# Side-chain swaps in a nanobody against a stress-response A/B barrel protein

The target is a stress-response A/B barrel domain-containing protein from Actinomycetes.

Target sequence: MITHTMLVSFADPIPDEELERFVSDIENAMADTGVVRRFHAQRHIAVDGEQAIPAFIATAVLQFEVSSEADLATLFAAPGASPVIHTWQARRPYRVAWVNHETSA

Starting nanobody, numbered sequentially along the chain: QVQLQESGGGLVQPGGSLRLSCAASGFTISDYEMSWVRQAPGEGREWVSSINVKSGRTYYADSVKGRFTIARDNVKNTLYLLMDSLKSDDTAVYYCARGDYYDGEILSWGQGTQVTVSS

Predicted structure:
């Protein structure tokens, strides 16, 4: 079992309802591939003064569990993802860091 | 220096056509995910169209499918948006955007060109 983990960081504060819509749109685009076994998403918990830290501080983490490296390649080629990504990047710019790793028990 | 210069906007009647151009300098457009994004007064930015960095596959927002065509000329280092069957809802400033092909992050913008569709 392999997990694709993506950390997303919005350039400007995003309302809770918009963040939920973003997460749902990404989940749906990836689920349409048929290879996603489990999906998890969690919101960042802020720490006082963190804005002064010169680091990538994510707004949310999204995780997609897939069964194999072949399924991982299918996830990355998701045909419905591009319009979702472009729509959100124009509306609310964000950055991504991601890693593919073995799924923890 | 990276620069994007849009041109070709103007006033047009409903049903009319325009061709927008975006001259790029300081980078090669075929190395980036190039997009058109528009913004009407008082509205948020709306993605219009993109062309994939290597494959050349094109993508369109539902609101413009069948009416707009994105194209690039790698020799002239220029991005185009061919707009047909224009409607009043297409009135906006149109921006050329250079994006990262991994996550679509917009790395640079042009200054925009005004398109006004009025009867």

All structures and outcomes described here are computed predictions, unverified by experiment.

## Round 1: S35Y/Y59N

Binder S35 in CDR1 grazes target H86, and Y59 in CDR2 rests on target S82 and P83. Against the starting design, which is the first template, S35Y/Y59N is predicted to bind far more weakly. No reliable complex emerges, and the template stays. Tyrosine may crowd target H86, or asparagine may leave the helix uncovered, but the two effects cannot be separated.

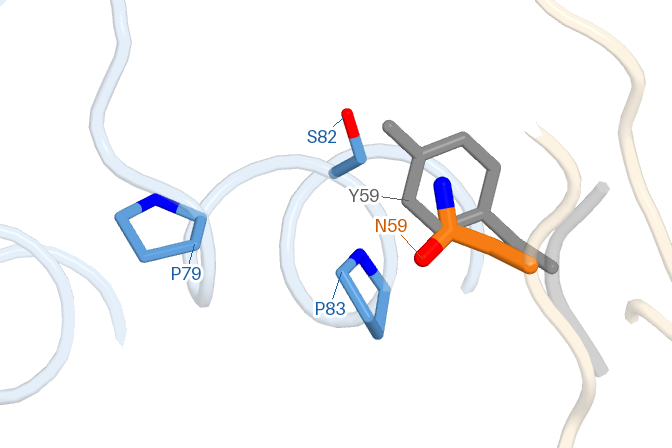
Y59N beside target P79, S82 and P83, with the old side chain in gray, the new one in orange and target residues in blue. The close-ups each come from a single predicted structure, whose polar contacts are dashed; only those that persist from model to model count as bonds in the text.

## Round 2: Y59F/E105Y

Binder Y59 lies on target S82 and P83, and E105 in CDR3 on target R95. Under Y59F/E105Y, modelled binding is essentially unaffected, so the template is retained. F59 keeps only target S82, whereas Y105 spreads over target P93, Y94 and R95. Binder D100 and D103 form salt bridges with target R95. Gains and losses may cancel.

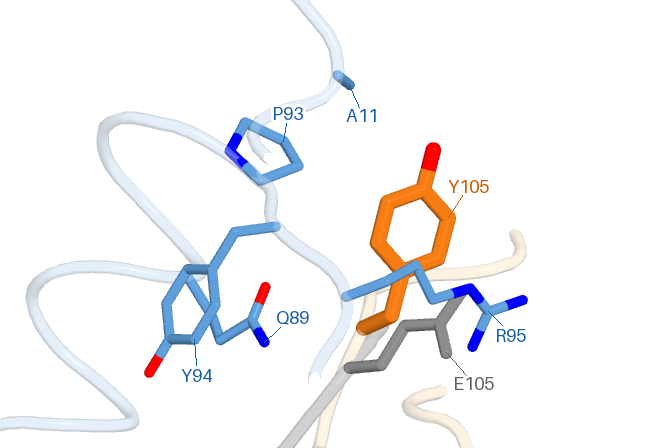
E105Y with target Q89, P93, Y94 and R95.

## Round 3: V53P/D103T

Binder V53 in CDR2 has no lasting target contact. D103 in CDR3 hydrogen-bonds through its backbone to target Q89, and both touches target V96 and bonds to its backbone. V53P/D103T is predicted to enhance affinity over the template, and both swaps are carried forward.

T103 keeps only the packing against target V96, binder Y102 gains contact with target F76, and P53 stays off the interface. A neutral side chain may suit the nonpolar valine better than a carboxylate does, although proline could also help by stiffening CDR2.

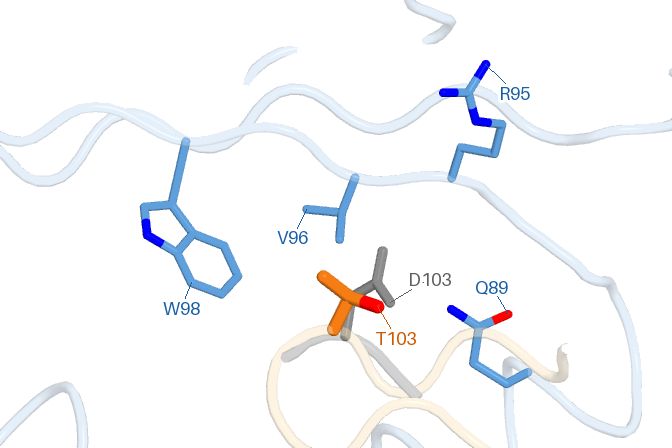
D103T with target Q89, R95, V96 and W98.

## Round 4: Y102A/G104T

In CDR3, Y102 leans on target F76, and G104 brushes target I85 and Q89. With Y102A/G104T, the modelled association seems to deteriorate, and neither swap is kept. A102 makes no lasting contact, T104 settles against target I85, and binder Y59 loses target P83. Removing the aromatic ring may cost nonpolar contact, and replacing glycine may strain the loop.

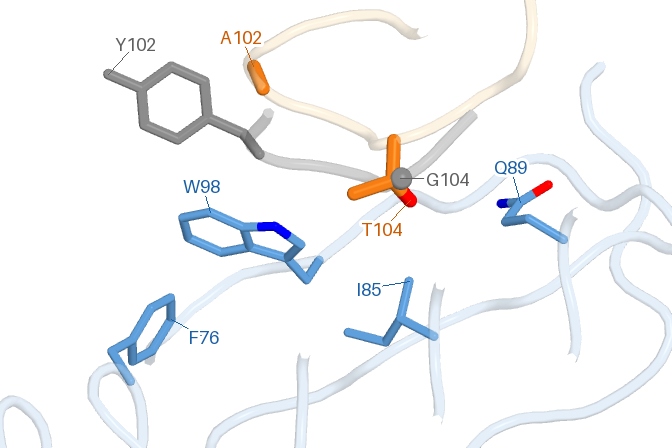
Y102A/G104T with target F76, I85, Q89 and W98.

## Round 5: E33D/G99N

Binder E33 in CDR1 lies against target H86 and hydrogen-bonds to it, while G99 in CDR3 has no regular partner. E33D/G99N gives stronger predicted binding than the template and replaces it.

D33 still touches target H86 and N99 just reaches it, but the hydrogen bonds from binder positions 33 and 50 are lost. The contacts do not explain the gain. The shorter acid may fit more easily beside the histidine, though neither swap is tested alone.

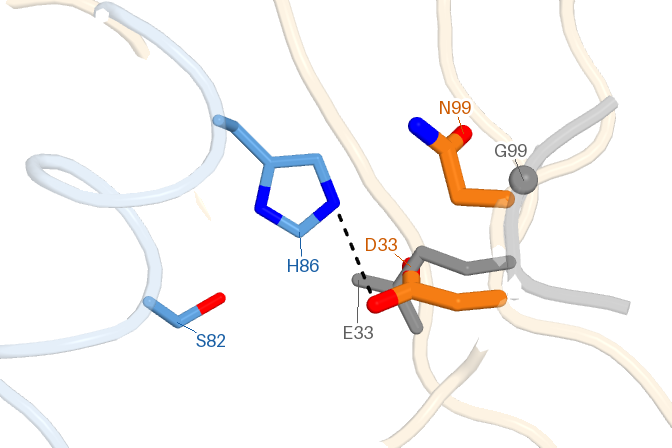
E33D/G99N with target S82 and H86.

## Round 6: S50R/R57K

In CDR2, S50 sits against target H86, and R57 skims target P79. Under S50R/R57K, computed binding is far worse, and the template stands. The binder can no longer be placed with confidence. Arginine is plausibly too large for the serine's space, although a contribution from K57 cannot be excluded.

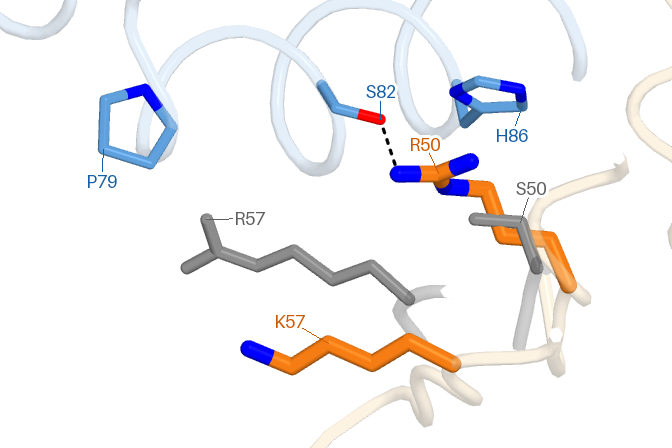
S50R/R57K with target P79, S82 and H86.

## Round 7: Y102I/G104N

In the current template, binder Y102 rests on target W98, and G104 lightly touches target I85 and Q89. Y102I/G104N is predicted to reduce affinity greatly and is discarded.

I102 only grazes target W98, N104 meets target I85, and binder T103 loses the backbone bond it makes to target Q89 in this template. New contacts from binder S50, E105 and I106 do not compensate. As in round 4, the loop may need the ring, the glycine's flexibility or both.

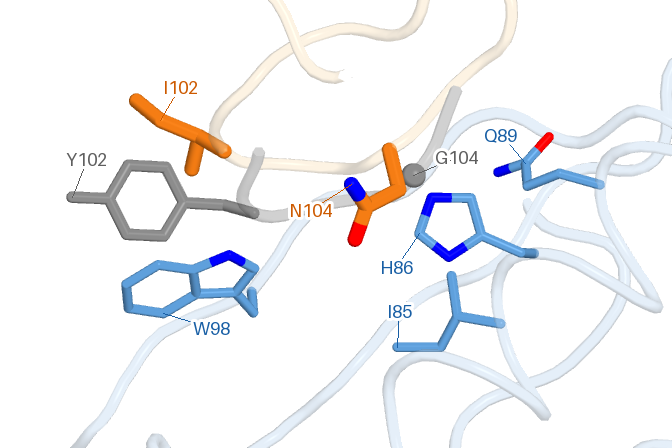
Y102I/G104N with target I85, H86, Q89 and W98.

## Round 8: D33P

Binder D33 lies against target H86. With D33P, the predicted association seems to weaken, so aspartate stays. P33 scarcely reaches the histidine, while binder E105 gains contact with target Q89. Proline removes a polar partner for target H86 and restricts the backbone, and either could account for the loss.

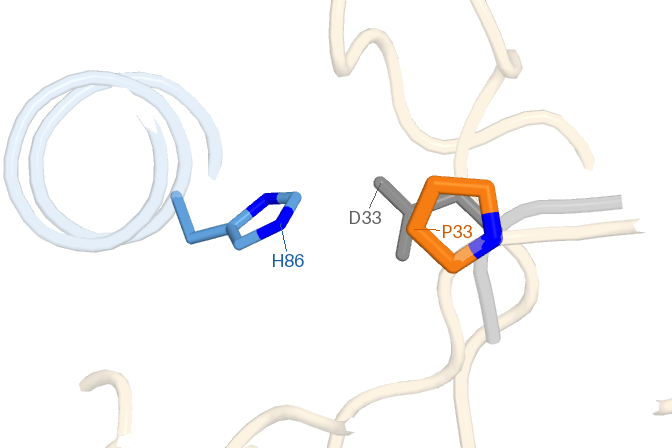
D33P with target H86.

## Round 9: D33Q/Y59F

Binder D33 contacts target H86, and Y59 now spans target P79, S82 and P83. Against the template, D33Q/Y59F is computed to bind far more weakly and is dropped.

Q33 touches target H86, both Q33 and binder S50 hydrogen-bond to it, and F59 loses target P79. Since Y59F is tolerated with a different partner in round 2, the longer, uncharged glutamine is the likelier cause, though this is uncertain.

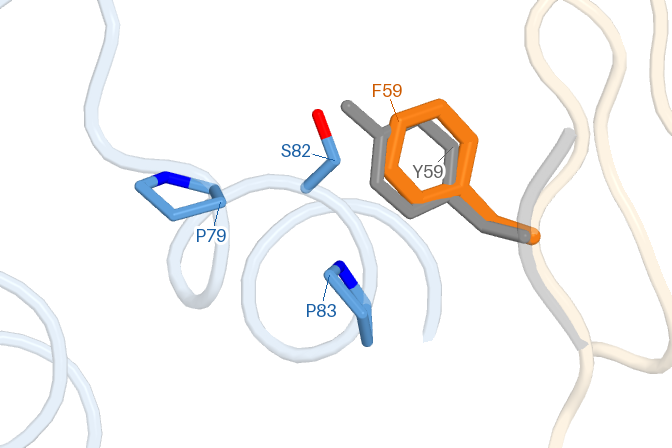
Y59F with target P79, S82 and P83.

## Round 10: D33S/S50R

Binder D33 and S50 both abut target H86. Under D33S/S50R, predicted binding is far worse, leaving the template unchanged. No dependable bound arrangement is found. Both designs carrying R50 behave this way, which suggests that a bulky cation fits poorly here, although losing the aspartate may add to the cost.

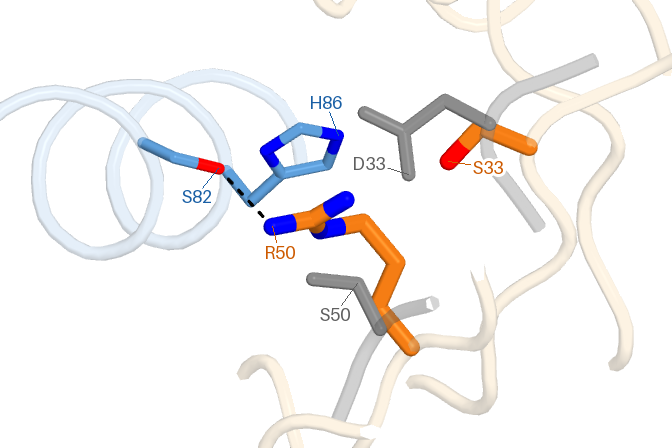
D33S/S50R with target S82 and H86.

## Round 11: S55D/N99L

Binder S55 in CDR2 makes no persistent contact, and N99 brushes target H86. Compared with the template, S55D/N99L is predicted to reduce affinity and is not adopted. L99 presses more fully on target H86, binder S50 bonds to that histidine, and D55 remains unengaged. These contacts leave the decline unexplained. Leucine may be unsuited to the polar surroundings, or the added negative charge may be unfavorable.

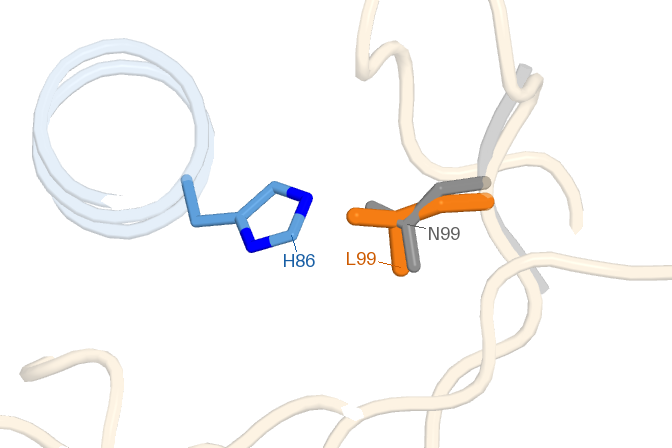
N99L with target H86.

## Round 12: T103D

Binder T103 touches target V96 and hydrogen-bonds through its backbone to target Q89. With T103D, the modelled association seems to deteriorate sharply, and threonine is kept.

D103 makes the same contacts, so the likely penalty lies in its chemistry: a carboxylate beside a nonpolar side chain gives up some hydration for little return. This single reversal supports a role for T103 in the gain of round 3.

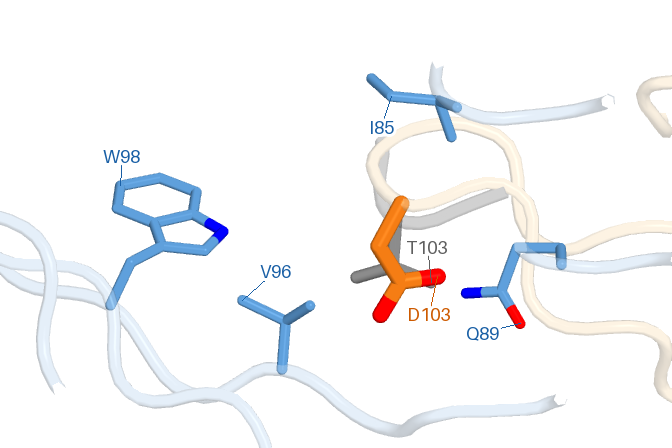
T103D with target I85, Q89, V96 and W98.

## Round 13: D100R

Binder D100 in CDR3 has no stable contact with the target. D100R gives stronger predicted binding than the template and is carried forward.

R100 has no stable contact either, but binder Y102 gains target M30, and binder E105 bonds to the backbone of target V96. The effect is probably indirect, through the shape of the loop or its reduced negative charge.

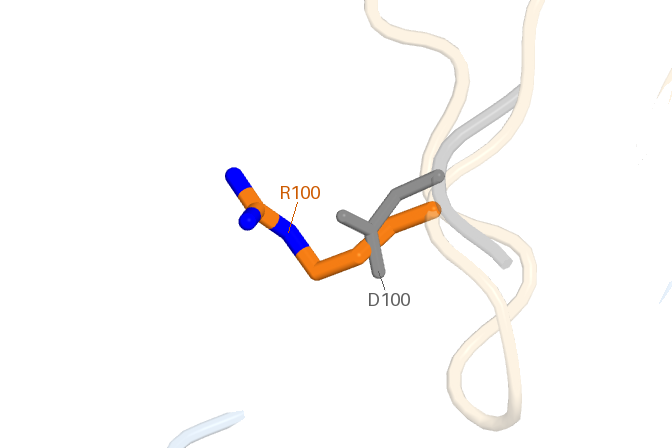
D100R, with no target residue near enough to be drawn.

## Round 14: N99T

Binder N99 makes only glancing contact with target H86. Under N99T, computed binding is worse, so asparagine remains.

T99 touches the histidine just as lightly. Binder Y102 loses the hydrogen bond and packing it has with target H4 in the template, and binder Y59 loses target P79. Binder S50 gains a bond to target H86, and binder T103 reaches target W98. The branched threonine may shift CDR3 and displace its tyrosine.

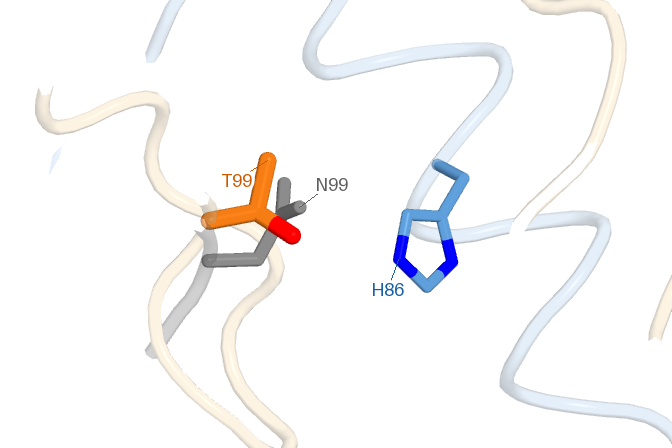
N99T with target H86.

## Round 15: D33E/S55N

In this template, binder D33 hydrogen-bonds to target H86, and S55 has no regular partner. D33E/S55N is predicted to lower affinity, and the template is retained.

E33 rests on target H86 and bonds to both it and target S82, while N55 stays free. Binder Y59 loses target P79, and binder Y102 loses target M30. In keeping with rounds 5 and 9, a longer side chain at 33 may gain local bonds at the expense of overall fit.

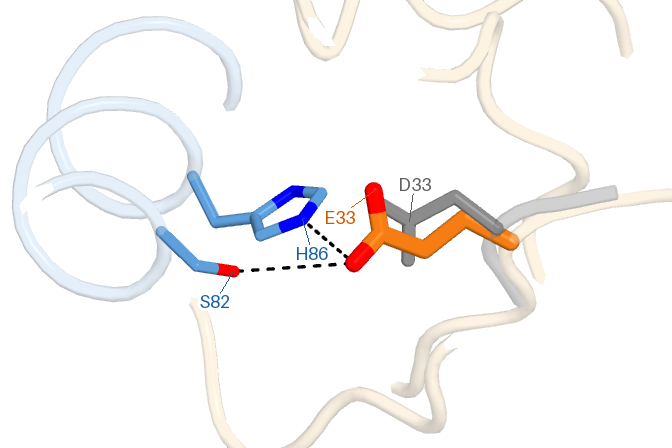
D33E with target S82 and H86.

## Round 16: T103V/E105M

Binder T103 contacts target Q89 and V96, while E105 lies along target R95 and bonds to the backbone of target V96. With T103V/E105M, the predicted association seems to decline, and both swaps are set aside.

V103 keeps the threonine's contacts and adds target W98, but M105 only skims target Q89 and R95. Binder Y102 trades target H4 for a bond to the backbone of target F76, and binder Y59 loses target P79. Methionine cannot replace the glutamate's hydrogen bond, a plausible cause that is not separated from the valine's effect.

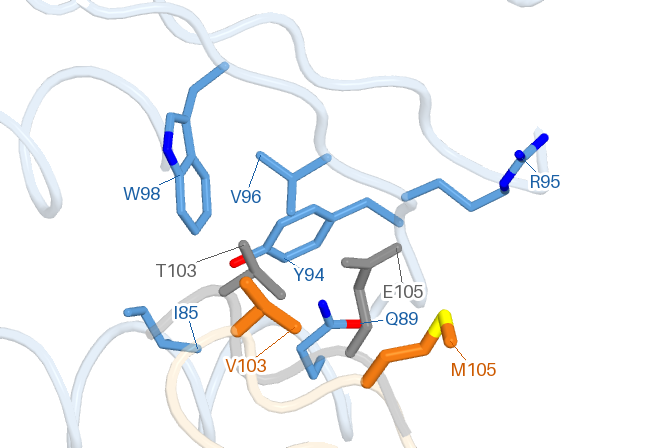
T103V/E105M with target Q89, R95, V96 and W98.

## Round 17: R57Y/Y102D

Binder R57 now rests on target P79, and Y102 nestles among target H4, M30 and F76, hydrogen-bonding to the histidine. Against the template, R57Y/Y102D is predicted to bind more weakly and is not kept.

Y57 makes no lasting contact, D102 has only a hydrogen bond to target W98, and binder E105 loses its bond to target V96. The bond from binder S50 to target H86 returns. A small acid probably cannot fill the largely nonpolar site of the tyrosine, though the loss at 57 may also count.

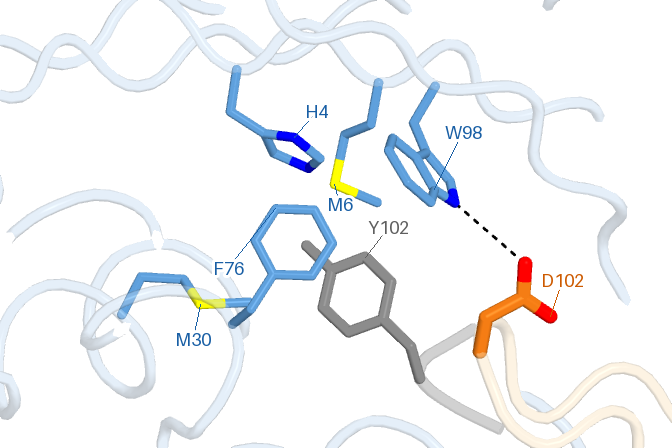
Y102D with target H4, M6, M30, F76 and W98.

## Round 18: R57T/E105T

Binder R57 touches target P79, and E105 engages target R95 and the backbone of target V96. Under R57T/E105T, modelled binding is worse, and the template stays. T57 loses contact, and T105 merely brushes target Q89 and Y94. Binder Y59 and Y102 also release target P79 and H4, respectively. Threonine may be too short at one or both positions.

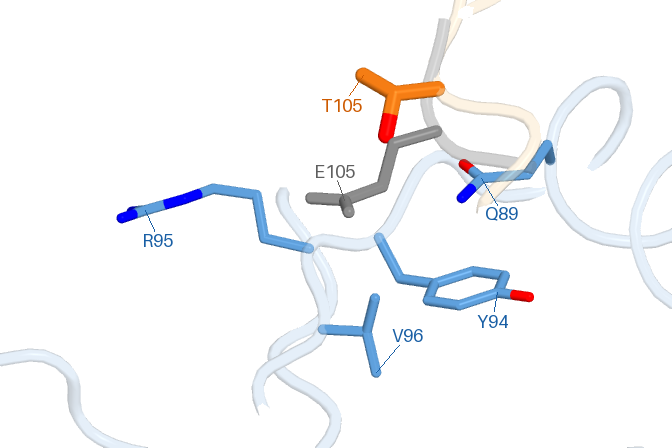
E105T with target Q89, Y94, R95 and V96.

## Round 19: I29V/S55N

Neither binder I29 in CDR1 nor S55 in CDR2 contacts the target consistently. I29V/S55N is predicted to roughly preserve affinity, and the template is not replaced. Both new residues remain off the interface, which probably explains why these mild swaps are tolerated. Binder Y59 loses target P79, suggesting that this contact alone matters little.

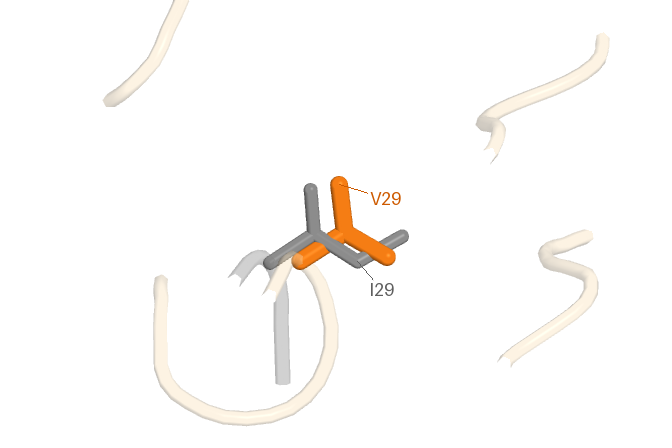
I29V, with no target residue close enough to be shown.

## Final design

The best design is the template from round 13, which carries E33D/V53P/G99N/D100R/D103T. It is predicted to bind far better than the starting nanobody, and its interface is modelled with confidence.

Final sequence: QVQLQESGGGLVQPGGSLRLSCAASGFTISDYDMSWVRQAPGEGREWVSSINPKSGRTYYADSVKGRFTIARDNVKNTLYLLMDSLKSDDTAVYYCARNRYYTGEILSWGQGTQVTVSS

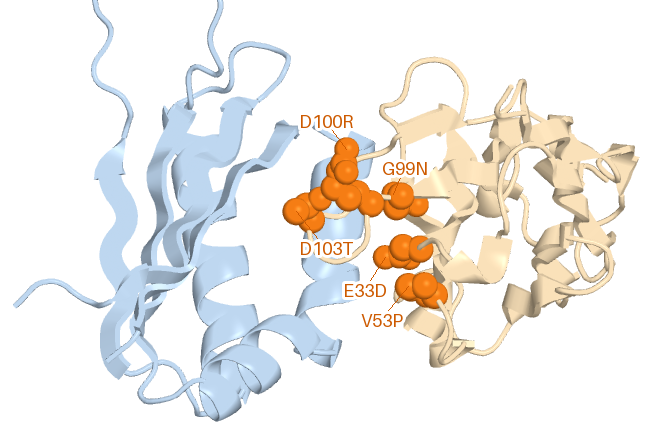
The final complex, with the target in pale blue, the binder in pale orange and side chains that differ from the start as orange spheres.

## What the target wants from a binder

Along the target helix, the predictions favor compact polar residues around target H86: aspartate at binder position 33, serine at 50 and asparagine at 99. Binder R57 and Y59 together cover target P79, S82 and P83. The framework also contributes, though it is never varied, with binder W47 on target P83 and H86, and binder V37 and R45 at target A90.

In CDR3, they favor tyrosine at 102 for target H4, M30 and F76, uncharged threonine at 103 beside target V96, and glutamate at 105 to reach target R95 and the adjoining backbone. Glycine at 104 and arginine at 100 appear to help indirectly. The preferences at 33, 99, 100 and 103 are supported by single swaps, whereas the rest are inferred from pairs.

The predictions disfavor aspartate at 103 or 100, proline or longer side chains at 33, threonine at 99, and probably arginine at 50 or loss of the ring at 102. Extra hydrogen bonds to target H86 are a poor guide, since they repeatedly appear in designs predicted to bind more weakly.